Substitutions in a minibinder for a Reinekea acetyltransferase

The target is ribosomal-protein-alanine N-acetyltransferase from Reinekea.

Target sequence: MTLSLVPALASELPYLAQLSSQSLDSTLGSDALQSYLIQQALFSLHAEGQPIGLLVQQVVLDEAELIQILIDPLFCGRGFAASALTYWHRGLALQGVSRVVLEVRQTNMPALALYQRAGYQSVGMRKNYYHYADSLVDAWVMALNLPAGPQGA

Starting binder, 63 residues: MIFKFPPKKVPISEETKKYILKMAKKIFDPKKAKIVLKEDDDFYHLYIEEEGVELYLAFEKEK

Here is the predicted structure of the unmutated complex.
């Protein structure tokens, strides 16, 4: 079946907000997702003709930040997140992005594994970065250099 | 798979378009990938197909 990563539609916000609310990593509610949609920073992932996930990016100059990637639990374990990252990175490189950064809760082992397999490396740590259930949790800052930055010569 | 990106960030020159096309041929295997650049008055349209994956990007032209 065809997987796609495309700019999200406003009609998808209720589904994407519900998906985000189920994630321990994310507190992006409807207002935050709507703001990202307006900024053209919110993508929906589709499979089998329906939304199955989201990706939120921000791009400034030659650097992108992966704010969030989520897959509906019913579609996990099929390589969709890894595939989305591969082609998202390739598209970013073609748009002139040379570096991607992200922040991930140190206890989010599935996300850490995903990012490490994609080639991200830890470049720092932020102490007490996430406010989660009245607790503070440290975050890794991870980065990936994309191939051949377009202005490197 | 189908990957679509929102159109452009900043308008690009003809020289930058040529560089982007060169990069696409470096990032994707030219023996497995079909890379097509089309243009209209306002945009360059880059279509890439590789092993069942379709990628589309658009870049606004400098005036």
């Amino acid at each position: 079946m065809t997987l796609s990563l495309v700019p999200a539609l406003a009609s998808e916000l209720p589904y994407l907000a519900q998906l985000s609310s189920q994630s321990l990593d994310s507190t992006l509610g409807s207002d935050a997702l709507q703001s990202y949609l307006i900024q053209q920073a919110l993508f929906s992932l589709h499979a089998e003709g329906q939304p199955i996930g989201l990706l939120v990016q921000q791009v400034v100059l030659d650097e992108a930040e992966l704010i969030q990637i989520l897959i509906d639990p019913l579609f996990c374990g099929r390589g969709f997140a890894a595939s989305a990252l591969t082609y998202w990175h390739r598209g970013l490189a073609l748009q002139g992005v040379s570096r991607v950064v992200l922040e991930v809760r140190q206890t989010n082992m599935p996300a850490l594994a995903l990012y490490q397999r994609a080639g991200y490396q830890s470049v720092g740590m932020r102490k007490n970065y996430y406010h989660y259930a009245d607790s503070l949790v440290d975050a890794w800052v991870m980065a990936l250099n994309l191939p051949a930055g377009p202005q490197g010569a | 798979m189908i990957f679509k990106f929102p159109p452009k960030k900043v308008p690009i020159s003809e020289e930058t378009k040529k560089y982007i096309l060169k990069m696409a041929k470096k990032i994707f295997d030219p023996k497995k990938a079909k890379i097509v650049l089309k243009e209209d008055d306002d945009f360059y349209h880059l279509y890439i197909e590789e092993e069942g994956v379709e990628l589309y990007l658009a870049f606004e032209k400098e005036k």

The site on the target combines an exposed strand around Leu5, a helix face running from Ser83 to Gln95, a patch at Gln40 and Phe43, and a loop near Pro150. All structures and binding outcomes here are computed, with nothing measured in a laboratory. Each mutant is made from and compared with the baseline, the best design so far.

1. Q: Binder Tyr19, in the first helix, rests against target Pro150. Could you say whether p.Tyr19Phe is predicted to favour binding? A: Neutral, with about the same predicted binding. Phe19 still meets Pro150 and adds target Gly149, so the hydroxyl seems dispensable here. The baseline stays.

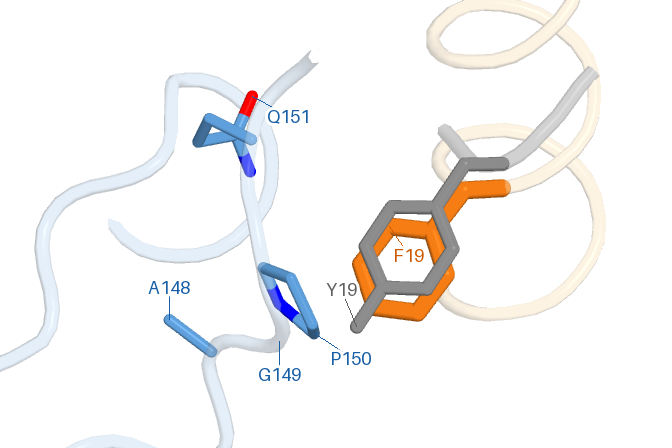
Close-up of p.Tyr19Phe near target Gly149 and Pro150, with the old side chain gray, the new one orange and target residues blue. The close-ups each come from a single predicted structure, whose polar contacts are dashed; the discussion ignores those that don't recur across predictions.

2. Q: Binder Tyr19 touches target Pro150, while Glu50, in the third strand, forms a salt bridge with target Arg90. How does p.Tyr19Trp + p.Glu50Trp affect predicted affinity? A: It decreases. Trp19 keeps Pro150, and Trp50 lies against target Tyr87 and Arg90, while binder Phe28 loses Tyr87. Giving up the charge pair is a plausible cost, though neither substitution is tested alone.

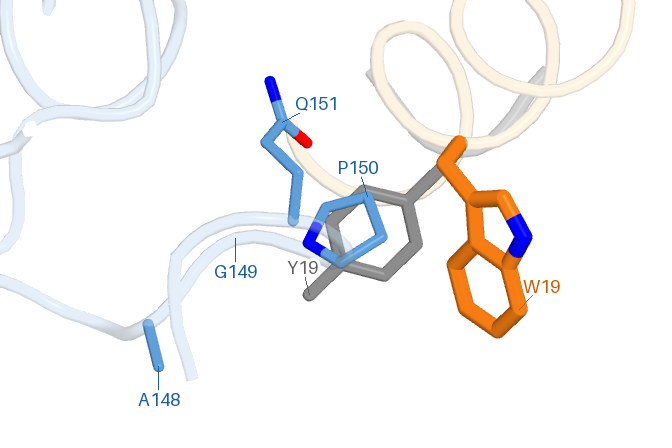
Close-up of p.Tyr19Trp with target Ala148 to Gln151.

3. Q: Binder Ile2, in the first strand, touches target Thr2 and Ser4 and makes backbone hydrogen bonds with Leu3 and Leu5. Binder Phe59, in the fourth strand, contacts target Leu94 and Gln95. How does p.Ile2Tyr + p.Phe59Arg rate? A: Very harmful, by prediction. The binder has no reliable placement, so new contacts cannot be read. A charge beside Leu94 may be costly, but the tyrosine could also contribute.

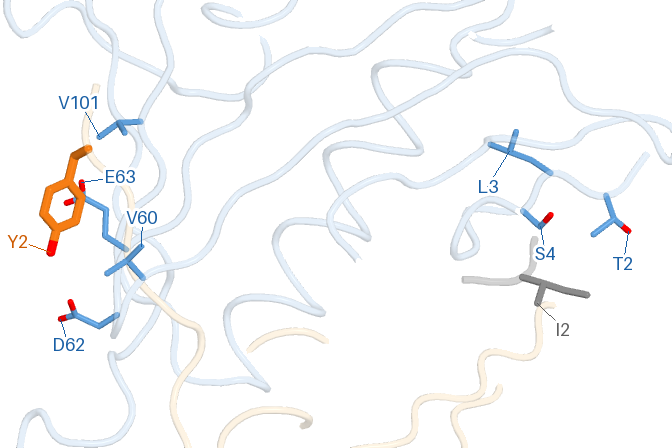
Close-up of p.Ile2Tyr near target Thr2, Leu3 and Ser4, with the mutant laid onto the baseline's pose.

4. Q: Binder Phe3, in the first strand, nestles against target Leu5, Ala84 and Tyr87. Is p.Phe3Glu expected to be favourable? A: No, it is strongly unfavourable in the prediction, and the docking becomes uncertain. This nonpolar patch probably cannot compensate a carboxylate for the water it must shed.

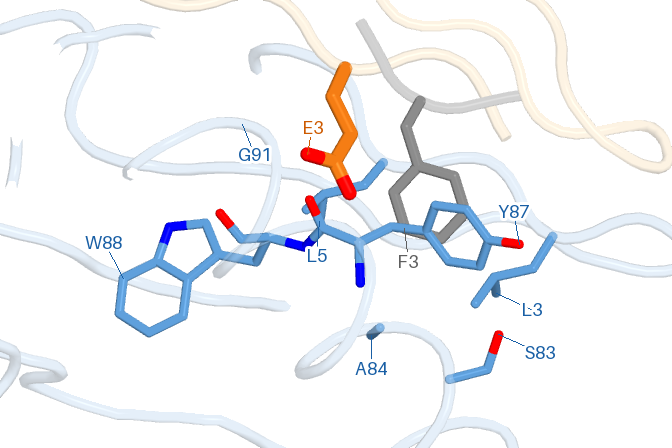
Close-up of p.Phe3Glu among target Leu5, Ala84, Tyr87 and Trp88.

5. Q: Binder Leu57, in the fourth strand, sits against target Gly91, Leu94 and Gln95. What does p.Leu57Phe do to modelled affinity? A: It falls. Phe57 keeps the same partners, but its surroundings shift: binder Met23 and Phe59 lose target Leu94 while binder Leu46 gains it, and binder Leu55 replaces Phe28 at target Tyr87. The larger ring may disturb a close fit against the helix.

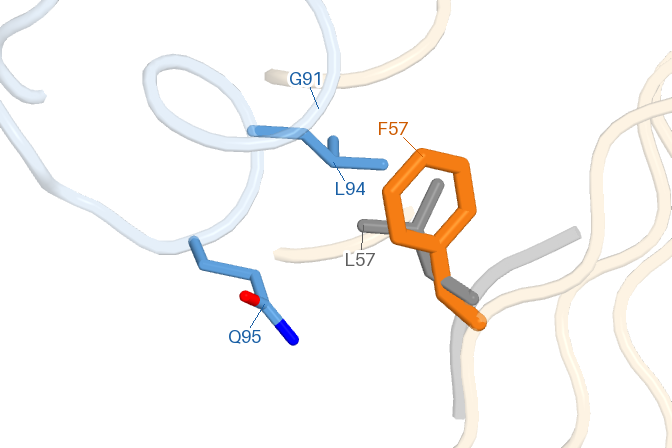
Close-up of p.Leu57Phe with target Gly91, Leu94 and Gln95.

6. Q: Binder Phe5, in the first strand, spans target Trp88, Gly91 and Gln95. How would you rate p.Phe5Ile? A: Most likely harmful to predicted binding. Of those partners Ile5 retains only Gln95, although binder Ala24 gains target Leu94. Glycine leaves room on a helix surface for a flat ring, and the shorter, branched isoleucine probably cannot fill that space.

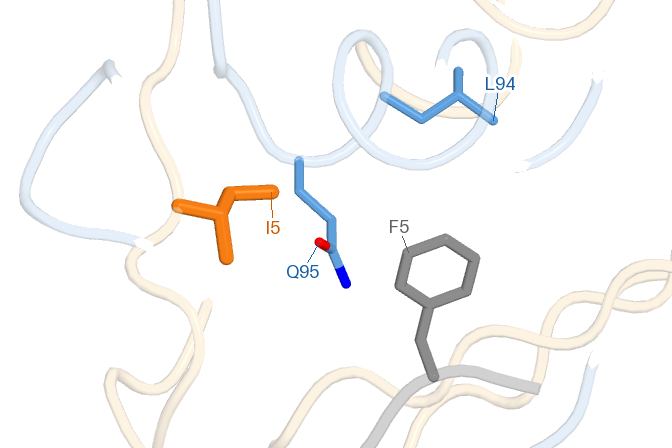
Close-up of p.Phe5Ile with target Leu94 and Gln95, with the old binder laid onto the new pose.

7. Q: Binder Phe59 covers target Leu94 and Gln95. Could you say whether p.Phe59Lys is a favourable change? A: No, predicted binding is far worse, with no dependable arrangement of the complex. This substitution suffices by itself, suggesting that the position needs nonpolar cover for Leu94. That also fits the arginine in mutant 3.

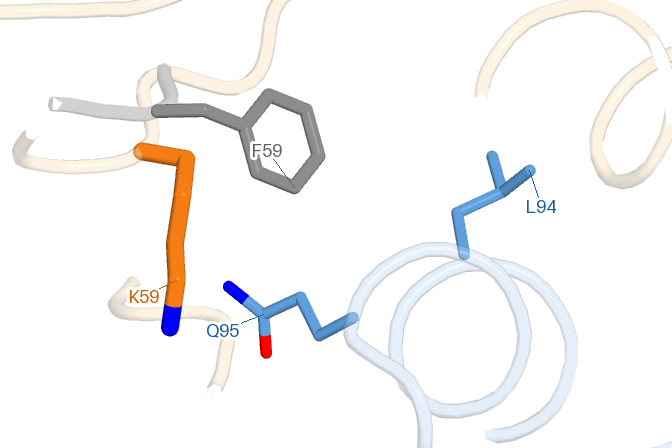
Close-up of p.Phe59Lys beside target Leu94 and Gln95, with the mutant laid onto the baseline's pose.

8. Q: Binder Phe3 contacts target Leu5, Ala84 and Tyr87, while Ile20, in the first helix, only grazes target Leu94. What is the effect of p.Phe3Leu + p.Ile20Met? A: Computed affinity decreases. Leu3 keeps Leu5 and Tyr87 but loses Ala84, and Met20 remains marginal. Binder Phe28 also loses Tyr87. Leucine may fit the patch less well, but the methionine could instead upset the binder's own packing.

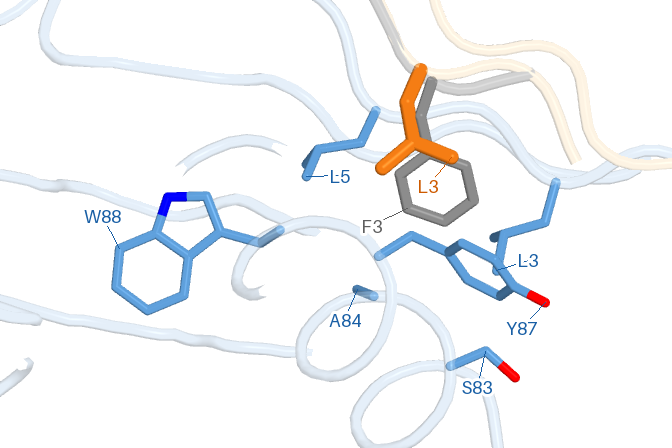
Close-up of p.Phe3Leu among target Leu5, Ala84, Tyr87 and Trp88.

9. Q: With binder Phe3 again starting against target Leu5, Ala84 and Tyr87, how does p.Phe3Trp rate? A: Harmful, according to the prediction. Trp3 holds the same partners, yet binder Met23, Leu57 and Phe59 lose target Leu94, Gly91 and Gln95, respectively. The bulkier ring may wedge the binder away from the helix.

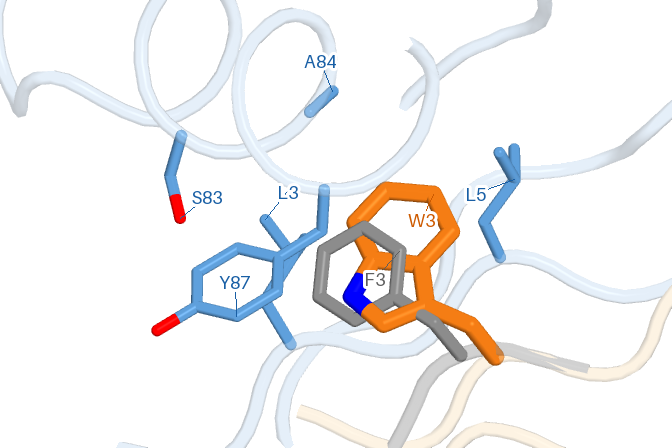
Close-up of p.Phe3Trp with target Leu5, Ala84 and Tyr87.

10. Q: Binder Ile2 pairs with the target strand, and Leu46, in the third strand, just brushes target Leu94. Is p.Ile2Leu + p.Leu46Lys predicted to help? A: No, modelled binding drops sharply and the binder's position is unresolved. Lysine may bring charge into the binder's core, and leucine favours strands less than isoleucine does. Their effects cannot be separated.

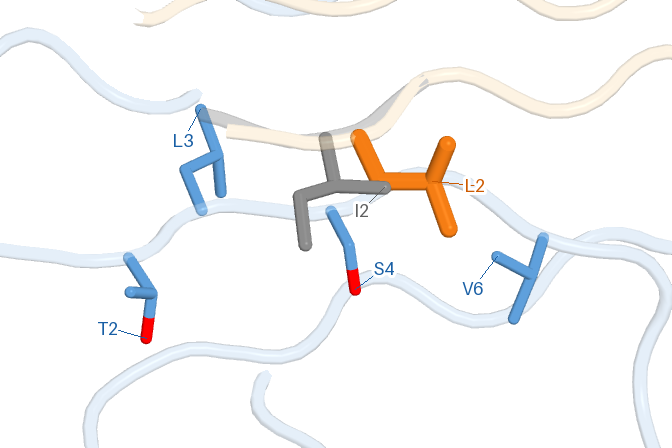
Close-up of p.Ile2Leu with target Thr2, Leu3, Ser4 and Val6.

11. Q: Binder Ile2 lies by target Thr2 and Ser4, and Phe28, in a loop, leans on target Tyr87 and Arg90. How does p.Ile2Gln + p.Phe28Gln affect affinity? A: A large decrease is predicted, and no trustworthy pose emerges. Both substitutions replace nonpolar surface with a polar amide, so either could be responsible.

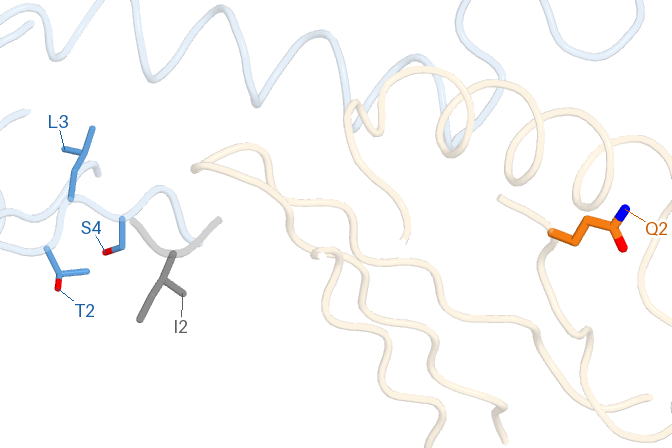
Close-up of p.Ile2Gln near target Thr2, Leu3 and Ser4, with the mutant laid onto the baseline's pose.

12. Q: Binder Phe3 occupies the patch of target Leu5, Ala84 and Tyr87. How would you rate p.Phe3Met? A: Most likely neutral for predicted binding, so the baseline stays. Met3 keeps Leu5 and Tyr87 and trades Ala84 for target Trp88, while binder Phe5 gains target Leu92. A flexible nonpolar chain apparently can replace the ring, and losing Ala84 need not be costly.

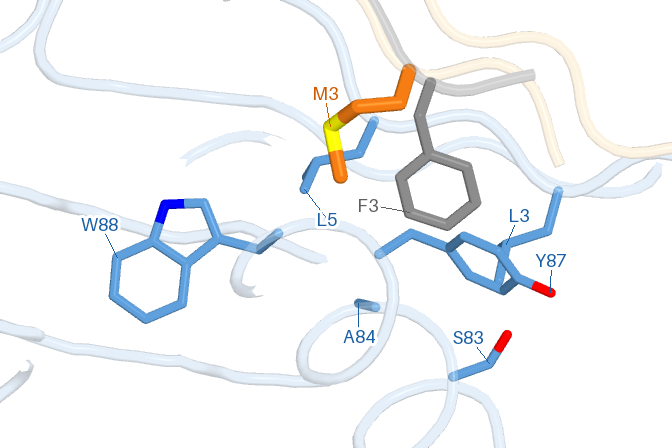
Close-up of p.Phe3Met among target Leu5, Ala84, Tyr87 and Trp88.

13. Q: Binder Ile48, in the third strand, has only slight contact with target Leu94, as does Leu55, in the fourth, with Tyr87 and Leu94. Is p.Ile48Val + p.Leu55Tyr favourable? A: No, predicted binding is much worse, without a credible docked structure. Such light contacts do not explain the loss. One or both substitutions may disturb the core supporting the binding face.

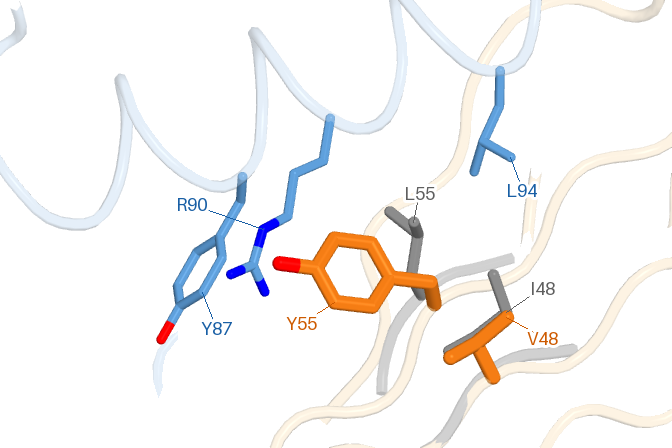
Close-up of p.Ile48Val + p.Leu55Tyr with target Tyr87, Arg90 and Leu94.

14. Q: Binder Met1, starting the first strand, touches target Leu3 and Ser83, while Glu51, in a loop, has no lasting target contact. What does p.Met1Gly + p.Glu51Asn do to affinity? A: Predicted affinity increases greatly, and this mutant becomes the baseline. Gly1 only skims the target, and Asn51 stays clear. Binder Phe3 gains target Leu3, and binder Lys4 gains target Pro7. Binder Ile2 loses its backbone bond to Leu3 and swaps packing against target Ser4 for a hydrogen bond. Removing the methionine may let the strand settle, or asparagine may suit the loop; neither is tested alone.

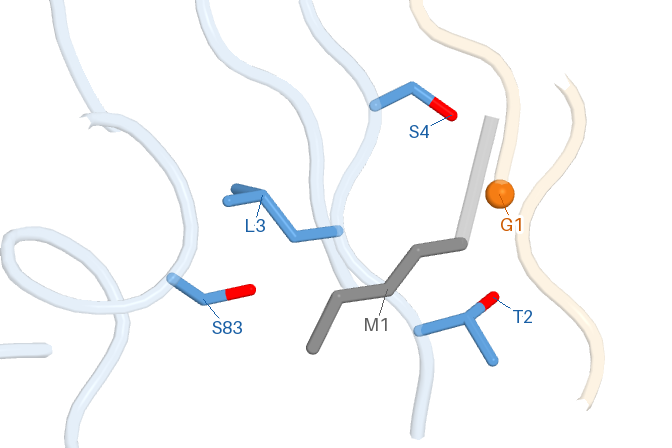
Close-up of p.Met1Gly with target Thr2, Leu3, Ser4 and Ser83.

15. Q: Binder Lys9, in the loop after the first strand, makes glancing contact with target Gln40. How does p.Lys9Arg rate? A: Neutral in the prediction, leaving the baseline unchanged. Arg9 is just as peripheral, so exchanging one long positive side chain for another probably matters little.

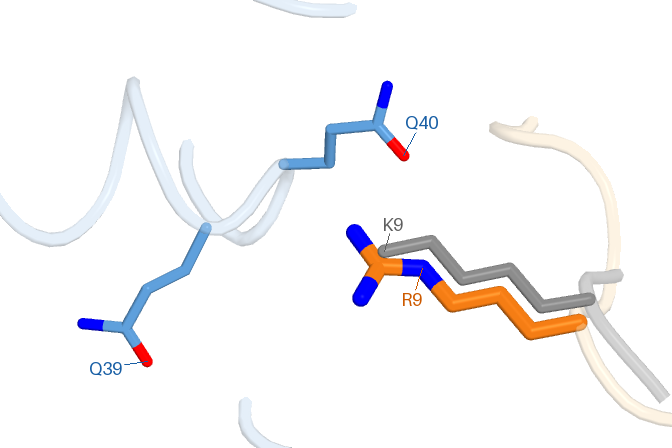
Close-up of p.Lys9Arg with target Gln39 and Gln40.

16. Q: Binder Lys8, in the same loop, touches target Gln95 and hydrogen-bonds to its backbone. Could you say whether p.Lys8Pro is favourable? A: Yes, predicted binding improves, and the substitution is kept. Pro8 still meets Gln95 but gives up the hydrogen bond, and binder Lys4 and Pro6 lose target Pro7. These losses do not explain the gain; proline may stiffen the loop in a shape suited to the site.

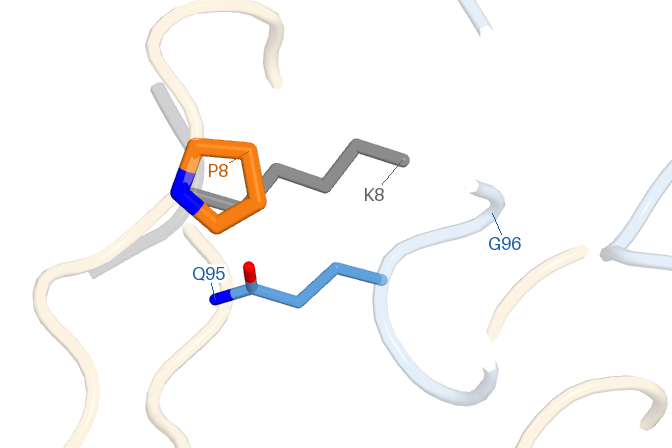
Close-up of p.Lys8Pro with target Gln95 and Gly96.

The best design overall carries p.Met1Gly + p.Lys8Pro + p.Glu51Asn. Its predicted binding is far better than the start's, and its interface is modelled with confidence.

Final binder: GIFKFPPPKVPISEETKKYILKMAKKIFDPKKAKIVLKEDDDFYHLYIEENGVELYLAFEKEK

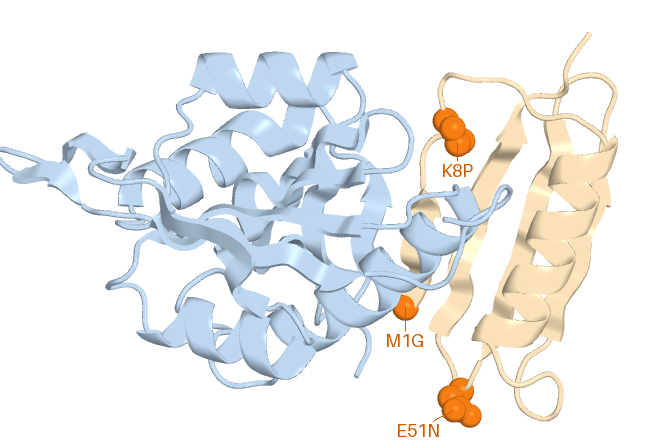
The whole final complex, with the target pale blue, the binder pale orange and the side chains that differ from the start as orange spheres.

What does this target want? The predictions favour a binder strand whose residues 2 and 4 pair through their backbones with target Leu5, beside a nonpolar face covering the target helix. Binder position 3 suits phenylalanine or methionine against target Leu5 and Tyr87. Position 5 suits phenylalanine over target Trp88 and Gly91, while Leu57 and Phe59 cover target Leu94 and Gln95. The best design also retains binder Ile2, Phe28 and the salt bridge from binder Glu50 to target Arg90, though these are changed only alongside other residues.

At the edges, the predictions accept tyrosine or phenylalanine at binder position 19 and lysine or arginine at 9. They favour proline at 8, and glycine at 1 together with asparagine at 51. They argue against charge at 3 or 59, larger rings at 3 or 57, and isoleucine at 5. They also suggest caution with binder Leu46, Ile48 and Leu55, where paired substitutions fare poorly despite little initial contact with the target.